# An antibody Fv against a helix-turn-helix protein from Bacteroidota

Target, a helix-turn-helix protein whose residues are written without a prefix: MANFGYYIKIEREKREWTQTEFGAKIGINTSAISRIENGNQYFSKSKLKKLADLFQTDIQTVTDLFFADKFARESFKYKCSDTVFKVAEETAIYIKNGNSIQR

Starting antibody Fv, numbered sequentially along each chain, with H: for heavy and L: for light: VH: EVQLQQSGAELVKAGASVKLSCPASGLTYTYHLMHWVKQRPEQGLEWIGRISLDKGKSKFDPKFQGKATITADTSSNTAYLQLSSLTSEDTAVYYCAREYIGALDYWGQGTTLTVSS VL: DIQMTQSSSSFSVSLGDRVTITCKATEDRIFSVAWYQQKPGSAPRLLISGASNLQTGVPSRFSGSGSGKDYTLSITSLQTEDVATYYCQQENGNLTTFGGGTKLEIK

Structure prediction before any mutation:
Amino acid sequence: MANFGYYIKIEREKREWTQTEFGAKIGINTSAISRIENGNQYFSKSKLKKLADLFQTDIQTVTDLFFADKFARESFKYKCSDTVFKVAEETAIYIKNGNSIQR
Amino acid sequence: EVQLQQSGAELVKAGASVKLSCPASGLTYTYHLMHWVKQRPEQGLEWIGRISLDKGKSKFDPKFQGKATITADTSSNTAYLQLSSLTSEDTAVYYCAREYIGALDYWGQGTTLTVSS
Amino acid sequence: DIQMTQSSSSFSVSLGDRVTITCKATEDRIFSVAWYQQKPGSAPRLLISGASNLQTGVPSRFSGSGSGKDYTLSITSLQTEDVATYYCQQENGNLTTFGGGTKLEIK
Repeated sequence: MANFGYYIKIEREKREWTQTEFGAKIGINTSAISRIENGNQYFSKSKLKKLADLFQTDIQTVTDLFFADKFARESFKYKCSDTVFKVAEETAIYIKNGNSIQR
Repeated sequence: EVQLQQSGAELVKAGASVKLSCPASGLTYTYHLMHWVKQRPEQGLEWIGRISLDKGKSKFDPKFQGKATITADTSSNTAYLQLSSLTSEDTAVYYCAREYIGALDYWGQGTTLTVSS
Repeated sequence: DIQMTQSSSSFSVSLGDRVTITCKATEDRIFSVAWYQQKPGSAPRLLISGASNLQTGVPSRFSGSGSGKDYTLSITSLQTEDVATYYCQQENGNLTTFGGGTKLEIK
């Protein structure tokens, strides 16, 4: 399950942290942690670096997981077909190639 | 750089207990998860369990219930595996390893335990 | 509990071959899958994390794929140093489980 809230829940539980303890470490109140883990609120982008430190994970990995979740949830919400991710990959390549010749 | 320097080989009589250690260096101690893995001669890998160095709490495979105890000393960044009521089935190499997002990226060299009758 | 089954306990292979090792889970409640290489007398070495993420220092001829219950480790253009035993591993937030291992042997 590529749900970012579920990722947070699993990594918190493996460390035996309560939601309150984890909330104190990350600077988010307990009720917000509960909503984030259940998928009812997005995690704060501004706290990704602190999250990476707490989970001993590099920032790029945590950032990728966060945005993958957001892309998947948005694509589902707007009823995109599965081809949307193939197009996104092709678009990313186009953008990278444009950087070599952009003005 | 993470290094896991496991304790040396053990020769122990059946029925006794043994405690294996896995001191870690290069860890900043607080939030790491440490695992223990068993490998009998010419056999596959068997997960025993894990422990949070921060909280000192463990989780393990139910088949090691009553056989294995996993503990930690957070001040020394050391994980321990205690095995009780040893039998020949406990003769194996025991590895400790550090977790990174569900995978074990650093492994100790292994401690060979031999249980004699 | 989730069990991981590797399809073969051993493969006889030739240098330069493309080798595919499969691992099947009994359930699809998996959080993470990893692949390990182990040579005799040594600890396992992590090759792939998160089903497809190649670890630093692992040659690009190794790749991983899969989702749900079915996972694959591929080695293109097999080299002498790739002769070893390979294990898959799942983690589901609760328990960790290894596959039985697949030994590669040069024929």

Every structure and effect below is computed, not measured: each effect comes from comparing how a structure prediction model scores the interfaces.

## CDR-H3 around E11 and K14

Applied to this binder, E to W at position H:99 is predicted to be strongly detrimental to binding the target. In the starting design, H:E99 forms a salt bridge with the target's K14, although it also sits near the like-charged E11. The model finds no reliable placement for H:W99. Tryptophan is uncharged and cannot replace that salt bridge, which probably explains much of the loss. The starting design remains the current lead.

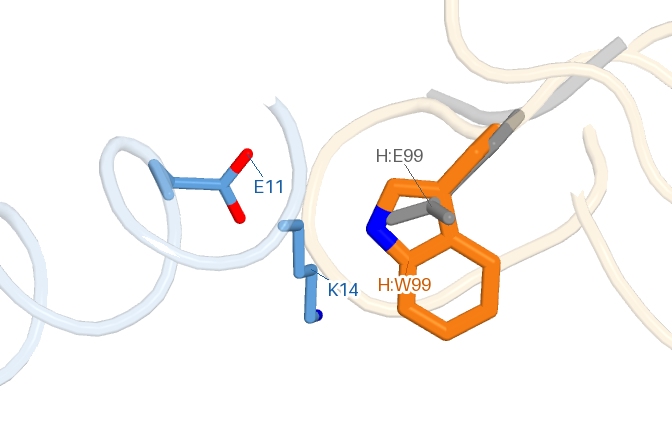
Close-up of E to W at position H:99, with the old side chain in gray, the new one in orange and target residues E11 and K14 in blue. Dashes in these pictures mark polar contacts in a single prediction; the description keeps to bonds found in a majority of the models.

Status of G to M at position H:102: predicted affinity diminished versus the current lead. H:G102, also in CDR-H3, only grazes E11 and K14. The methionine has no dependable modelled position. Its long, nonpolar side chain is perhaps a poor match for two charged neighbors. The mutation is dropped.

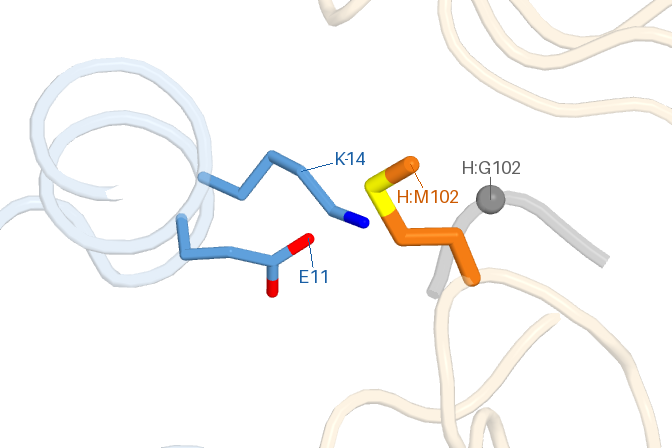
Close-up of G to M at position H:102, with target residues E11 and K14.

The next mutant combines R to D at position H:50, K to I at H:57, E to D at H:99 and I to Q at H:101. Taken together, these mutations appear in the predictions to disfavor binding, by a wide margin. In the lead, H:R50 lies against K14, H:K57 against E16, and H:I101 against T57 and T61, while H:E99 pairs with K14. None of the four replacements is placed with confidence. Reversing the charge at H:50 puts an acid where a base was, but the loss cannot be assigned to any one mutation. The lead is unchanged.

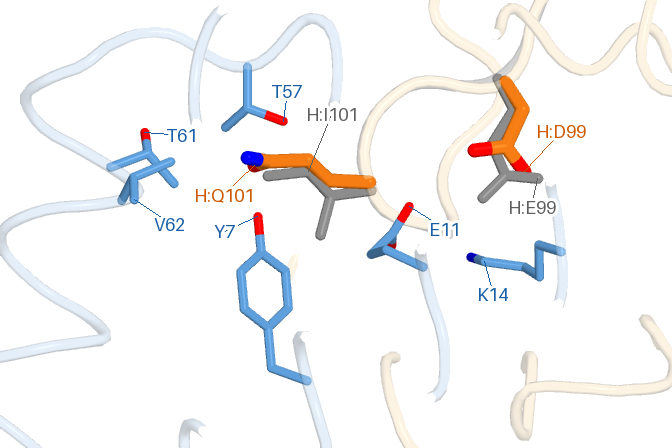
Close-up of I to Q at position H:101 and E to D at H:99, laid onto the earlier design's pose, with target residues Y7, E11, K14, T57, T61 and V62.

## Q56, I10 and K14

Entry: H to Y at position H:32, binder against the target, with no predicted change from the current lead. H:H32, in CDR-H1, contacts the loop residue Q56 and hydrogen-bonds to it. H:Y32 keeps the contact but loses the hydrogen bond. Both side chains are aromatic, so the shared ring contact may be enough here. The mutation is not carried forward.

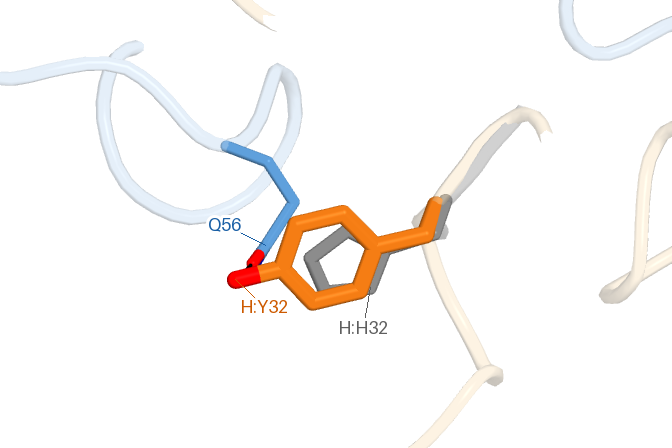
Close-up of H to Y at position H:32, with target residue Q56.

Applied to this binder, G to V at position L:93 is predicted to be detrimental to binding the target. L:G93, in CDR-L3, makes only slight contact with I10 and K14, and the model does not settle on a position for the valine. The contacts do not explain the loss; the plain difference is that valine is bulkier. The glycine stays.

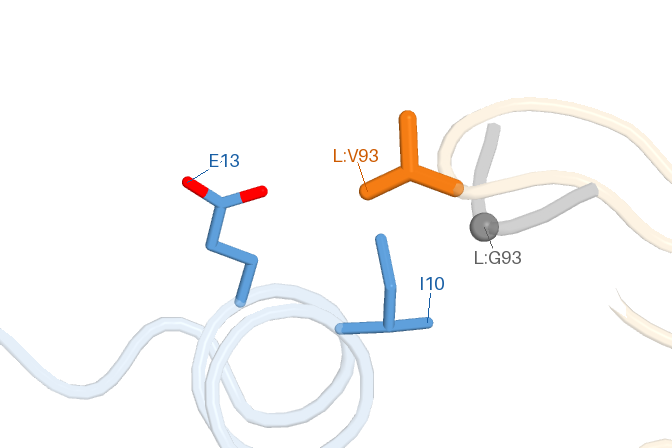
Close-up of G to V at position L:93, with target residues I10 and E13.

Status of R to N at position H:50: predicted affinity greatly diminished versus the current lead. H:R50, in CDR-H2, rests against K14 even though both are positively charged. The asparagine has no trustworthy modelled contact. It is much shorter than arginine, so it may not cover K14 as well. Unlike the earlier combined mutant, this one isolates the position: losing H:R50 is enough for a large predicted loss. The arginine is kept.

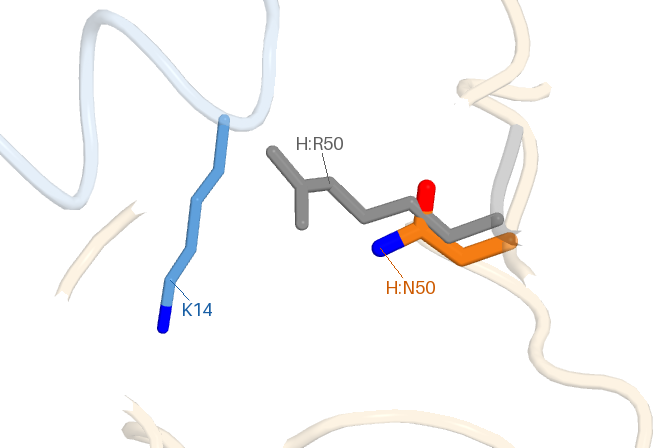
Close-up of R to N at position H:50, with target residue K14.

## CDR-H3 at T57 and CDR-L1 at Y6, Y7 and I10

Taken on its own, Y to N at position H:100 appears to favor binding, with a large predicted gain. H:Y100 lies against T57 and hydrogen-bonds to both the backbone and the side chain of D58. H:N100 gives up D58 and hydrogen-bonds to T57 instead, while still touching it. Nearby, H:Y29 now contacts Q56 and H:I101 reaches Y7. A small polar side chain probably suits the small, polar T57. This mutant becomes the current lead.

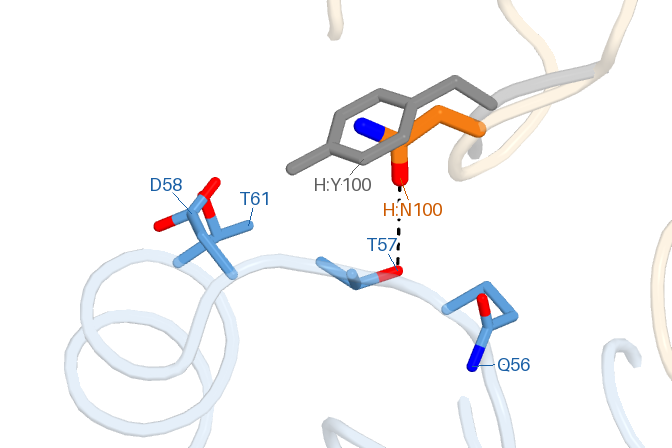
Close-up of Y to N at position H:100, with target residues Q56, T57, D58 and T61.

Entry: F to Y at position L:31, binder against the target, a predicted improvement on the current lead. L:F31, in CDR-L1, sits against Y6, Y7 and I10 on the target's helical surface. L:Y31 keeps all three contacts, adds M1 and hydrogen-bonds to E11. The likely benefit is the added hydroxyl, which lets an aromatic residue also satisfy a polar neighbor. The mutation is carried forward on top of H:N100.

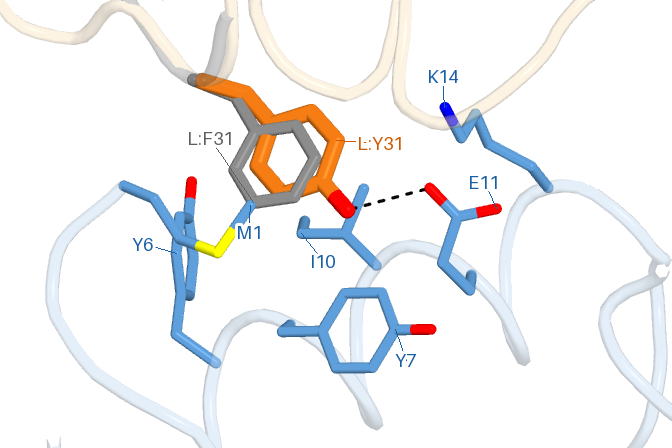
Close-up of F to Y at position L:31, with target residues M1, Y6, Y7, I10, E11 and K14.

The next mutant combines K to P at position H:57, R to F at H:98, N to D at H:100 and Y to D at L:31. Applied to this binder, the set is predicted to be strongly detrimental to binding the target. It replaces H:K57 beside E16, H:R98 at the edge of Q56, H:N100 at T57 and the newly gained L:Y31. No replacement has a confident position. L:D31 would set a negative charge near E11 in place of an aromatic ring, a plausible contributor, but the mutations are not separated. All four are dropped.

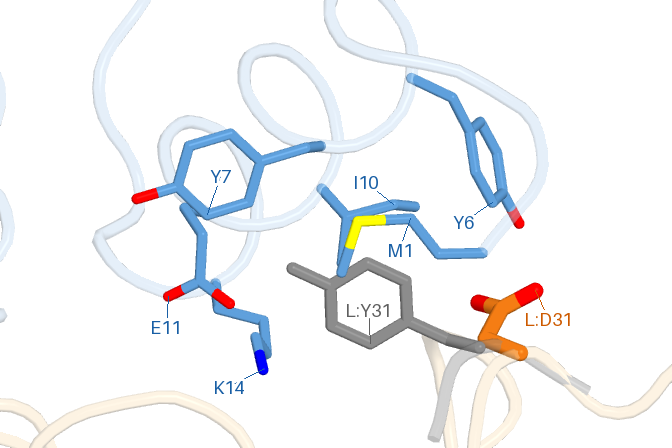
Close-up of Y to D at position L:31, laid onto the earlier design's pose, with target residues M1, Y6, Y7, I10, E11 and K14.

## CDR-H1 and CDR-H2 at Q56 and R15

Status of Y to S at position H:29: predicted affinity retained from the current lead. H:Y29 lies against Q56, whereas the much smaller H:S29 makes only passing contact with it. The tyrosine's contact therefore seems to contribute little in this background. The lead keeps H:Y29.

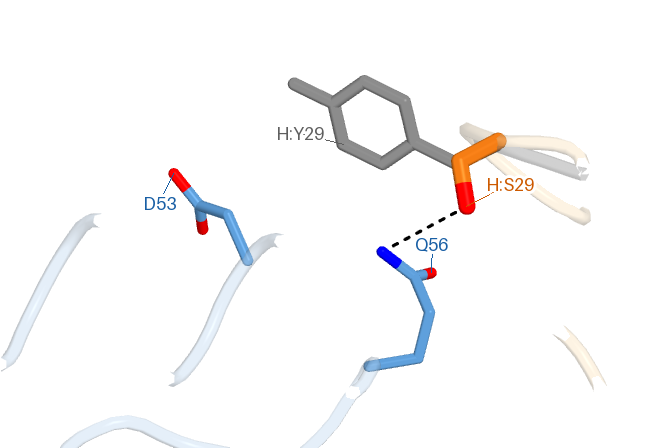
Close-up of Y to S at position H:29, with target residues D53 and Q56.

Taken on its own, S to A at position H:52 appears in the predictions to be binding-neutral. In the current lead, the H:S52 side chain hydrogen-bonds to the backbone of R15 and also touches that residue. Alanine has no hydroxyl, so the hydrogen bond goes, but the contact remains. That contact may be the part that matters more. The serine stays in the lead.

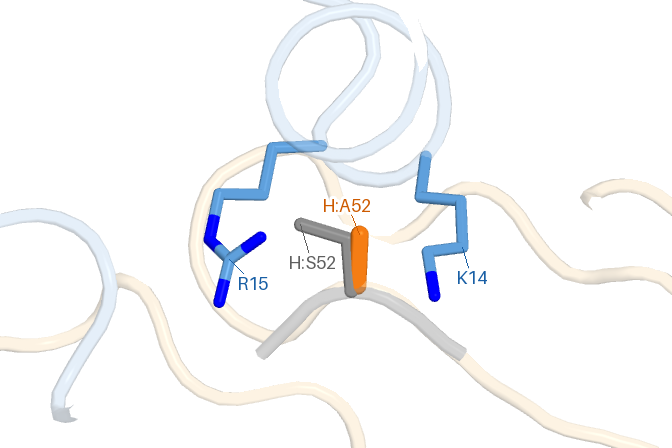
Close-up of S to A at position H:52, with target residues K14 and R15.

Another mutant combines Y to R at position H:29, L to N at H:33, S to H at H:52 and E to R at L:91. Entry: these four mutations, binder against the target, a large predicted regression from the current lead. H:L33 normally covers K14 and R15, and L:E91 forms a salt bridge with K14. The model places none of the new side chains reliably. L:R91 would bring a positive charge toward K14, which could well repel it, but no single mutation can be blamed. The lead stands.

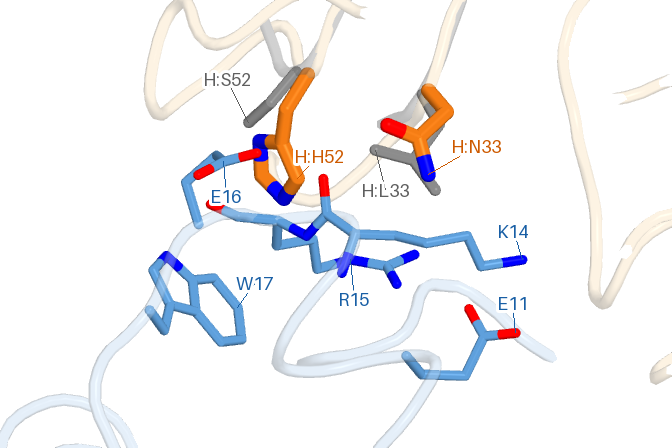
Close-up of L to N at position H:33 and S to H at H:52, laid onto the earlier design's pose, with target residues E11, K14, R15, E16 and W17.

## CDR-H3 at T57 and CDR-H2 at W17

Applied to this binder, N to D at position H:100 is predicted to be neutral for binding the target. H:D100 preserves the hydrogen bond to T57 and stays in contact with it, and the H:R98 side chain gains a hydrogen bond to the backbone of Q56. Asparagine and aspartate are similar in size and both polar, which fits the even result. H:N100 is retained.

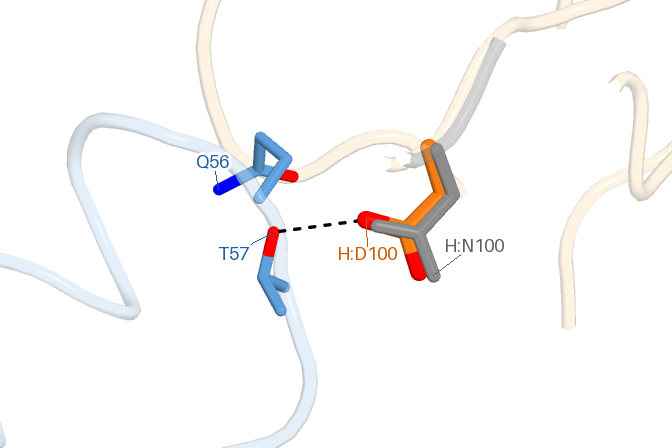
Close-up of N to D at position H:100, with target residues Q56 and T57.

Status of D to Y at position H:54: predicted affinity diminished versus the current lead. H:D54, in CDR-H2, hydrogen-bonds to the loop residue W17. H:Y54 loses that bond and only brushes W17 and K25, while neighboring H:K55 loses its contact with W17. The larger aromatic ring apparently does not make up for the lost polar contact. The aspartate stays.

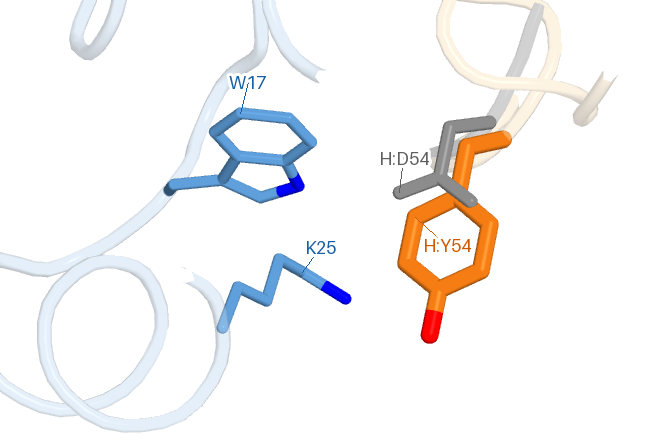
Close-up of D to Y at position H:54, with target residues W17 and K25.

## Both chains across Q56 and K14

The next mutant combines Y to S at position H:29, H to Y at H:32, E to D at L:91 and L to R at L:95. Taken together, these mutations appear in the predictions to favor binding. H:S29 now hydrogen-bonds to Q56, while H:Y32 hardly meets it. L:D91 loses some contact with K14 but keeps the salt bridge, as expected of another acid. L:R95, like the leucine before it, has no steady target contact. Elsewhere, H:Y31 gains a hydrogen bond to K25, and H:R98 gains one to the backbone of Q56. The first two mutations each looked neutral alone, in earlier backgrounds, so the gain may come from the light chain or from the combination. All four are carried forward.

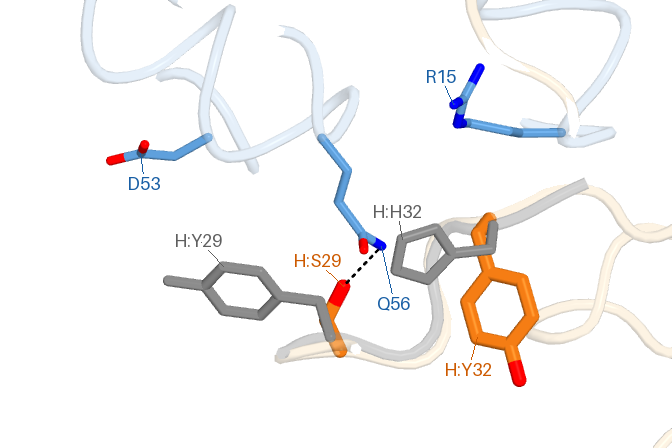
Close-up of Y to S at position H:29 and H to Y at H:32, with target residues R15, D53 and Q56.

A further mutant combines S to Y at position H:29, Y to R at H:32, I to Y at H:101 and G to R at L:93. Entry: this set, binder against the target, a predicted regression from the current lead. H:Y29 shifts to D53, and H:R32 still has little contact with Q56. H:Y101 gains M1, T61 and L65 but leaves T57. L:R93 reaches I10 and pairs with E13, and L:Y31 adds K14. Against this, H:S52 and H:R98 lose their hydrogen bonds to the backbones of R15 and Q56, and H:K55 loses W17. The new contacts seemingly do not repay those losses, though the mutations are not separated. None is kept.

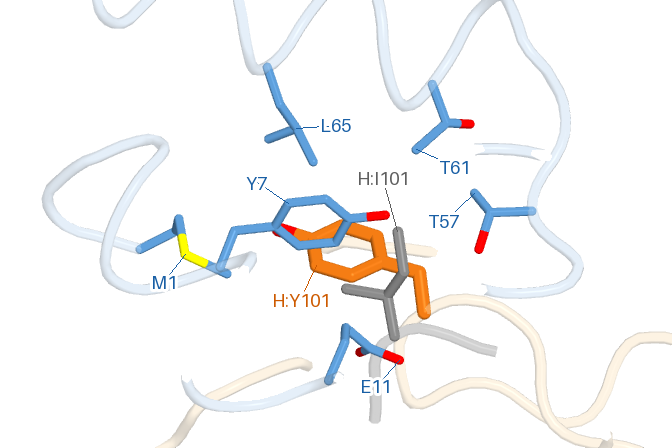
Close-up of I to Y at position H:101, with target residues M1, Y7, E11, T57, T61 and L65.

The overall best design is therefore the lead carrying H:S29, H:Y32, H:N100, L:Y31, L:D91 and L:R95, predicted to be far better than the starting antibody.

Best design: VH: EVQLQQSGAELVKAGASVKLSCPASGLTSTYYLMHWVKQRPEQGLEWIGRISLDKGKSKFDPKFQGKATITADTSSNTAYLQLSSLTSEDTAVYYCARENIGALDYWGQGTTLTVSS VL: DIQMTQSSSSFSVSLGDRVTITCKATEDRIYSVAWYQQKPGSAPRLLISGASNLQTGVPSRFSGSGSGKDYTLSITSLQTEDVATYYCQQDNGNRTTFGGGTKLEIK

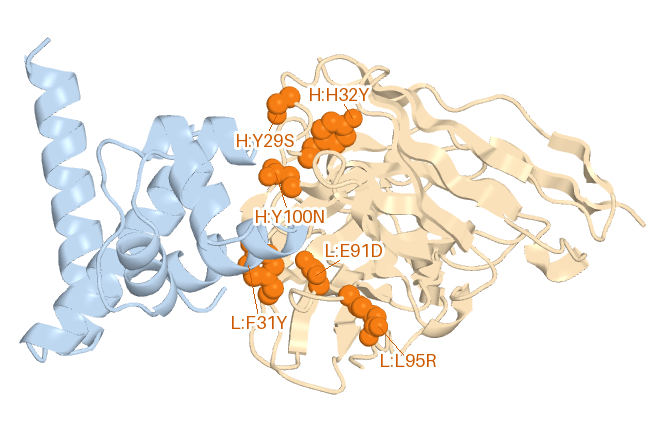
The whole final complex, with the target in pale blue, the binder in pale orange and the side chains that differ from the start as orange spheres.

## What this target wants from a binder

The predictions favor meeting K14 from both chains. H:50 favors arginine, since asparagine alone costs a great deal. H:99 favors an acid: glutamate works, tryptophan does not, and aspartate was tried only in a losing combination. L:91 also seems to want an acid, with aspartate accepted in the best design.

At T57, H:100 favors a small polar side chain; asparagine and aspartate are predicted to be about equal, and both should beat tyrosine. At Y6, Y7 and I10, L:31 favors an aromatic ring, best with a hydroxyl that can reach E11. At W17, H:54 favors aspartate over tyrosine.

Other positions are more forgiving. H:52 tolerates alanine, and H:29 and H:32 each tolerate the single changes tried, so Q56 can be met in several ways. H:L33, H:K55, H:K57 and H:I101 make modelled contacts worth keeping, but no mutation there was tested alone.

The predictions advise against side chains larger than glycine at H:102, and against valine at L:93, where arginine also appeared in a losing set. They also give reason for caution about acids near E11 at L:31 and bases near K14 at L:91, though both were seen only in combinations.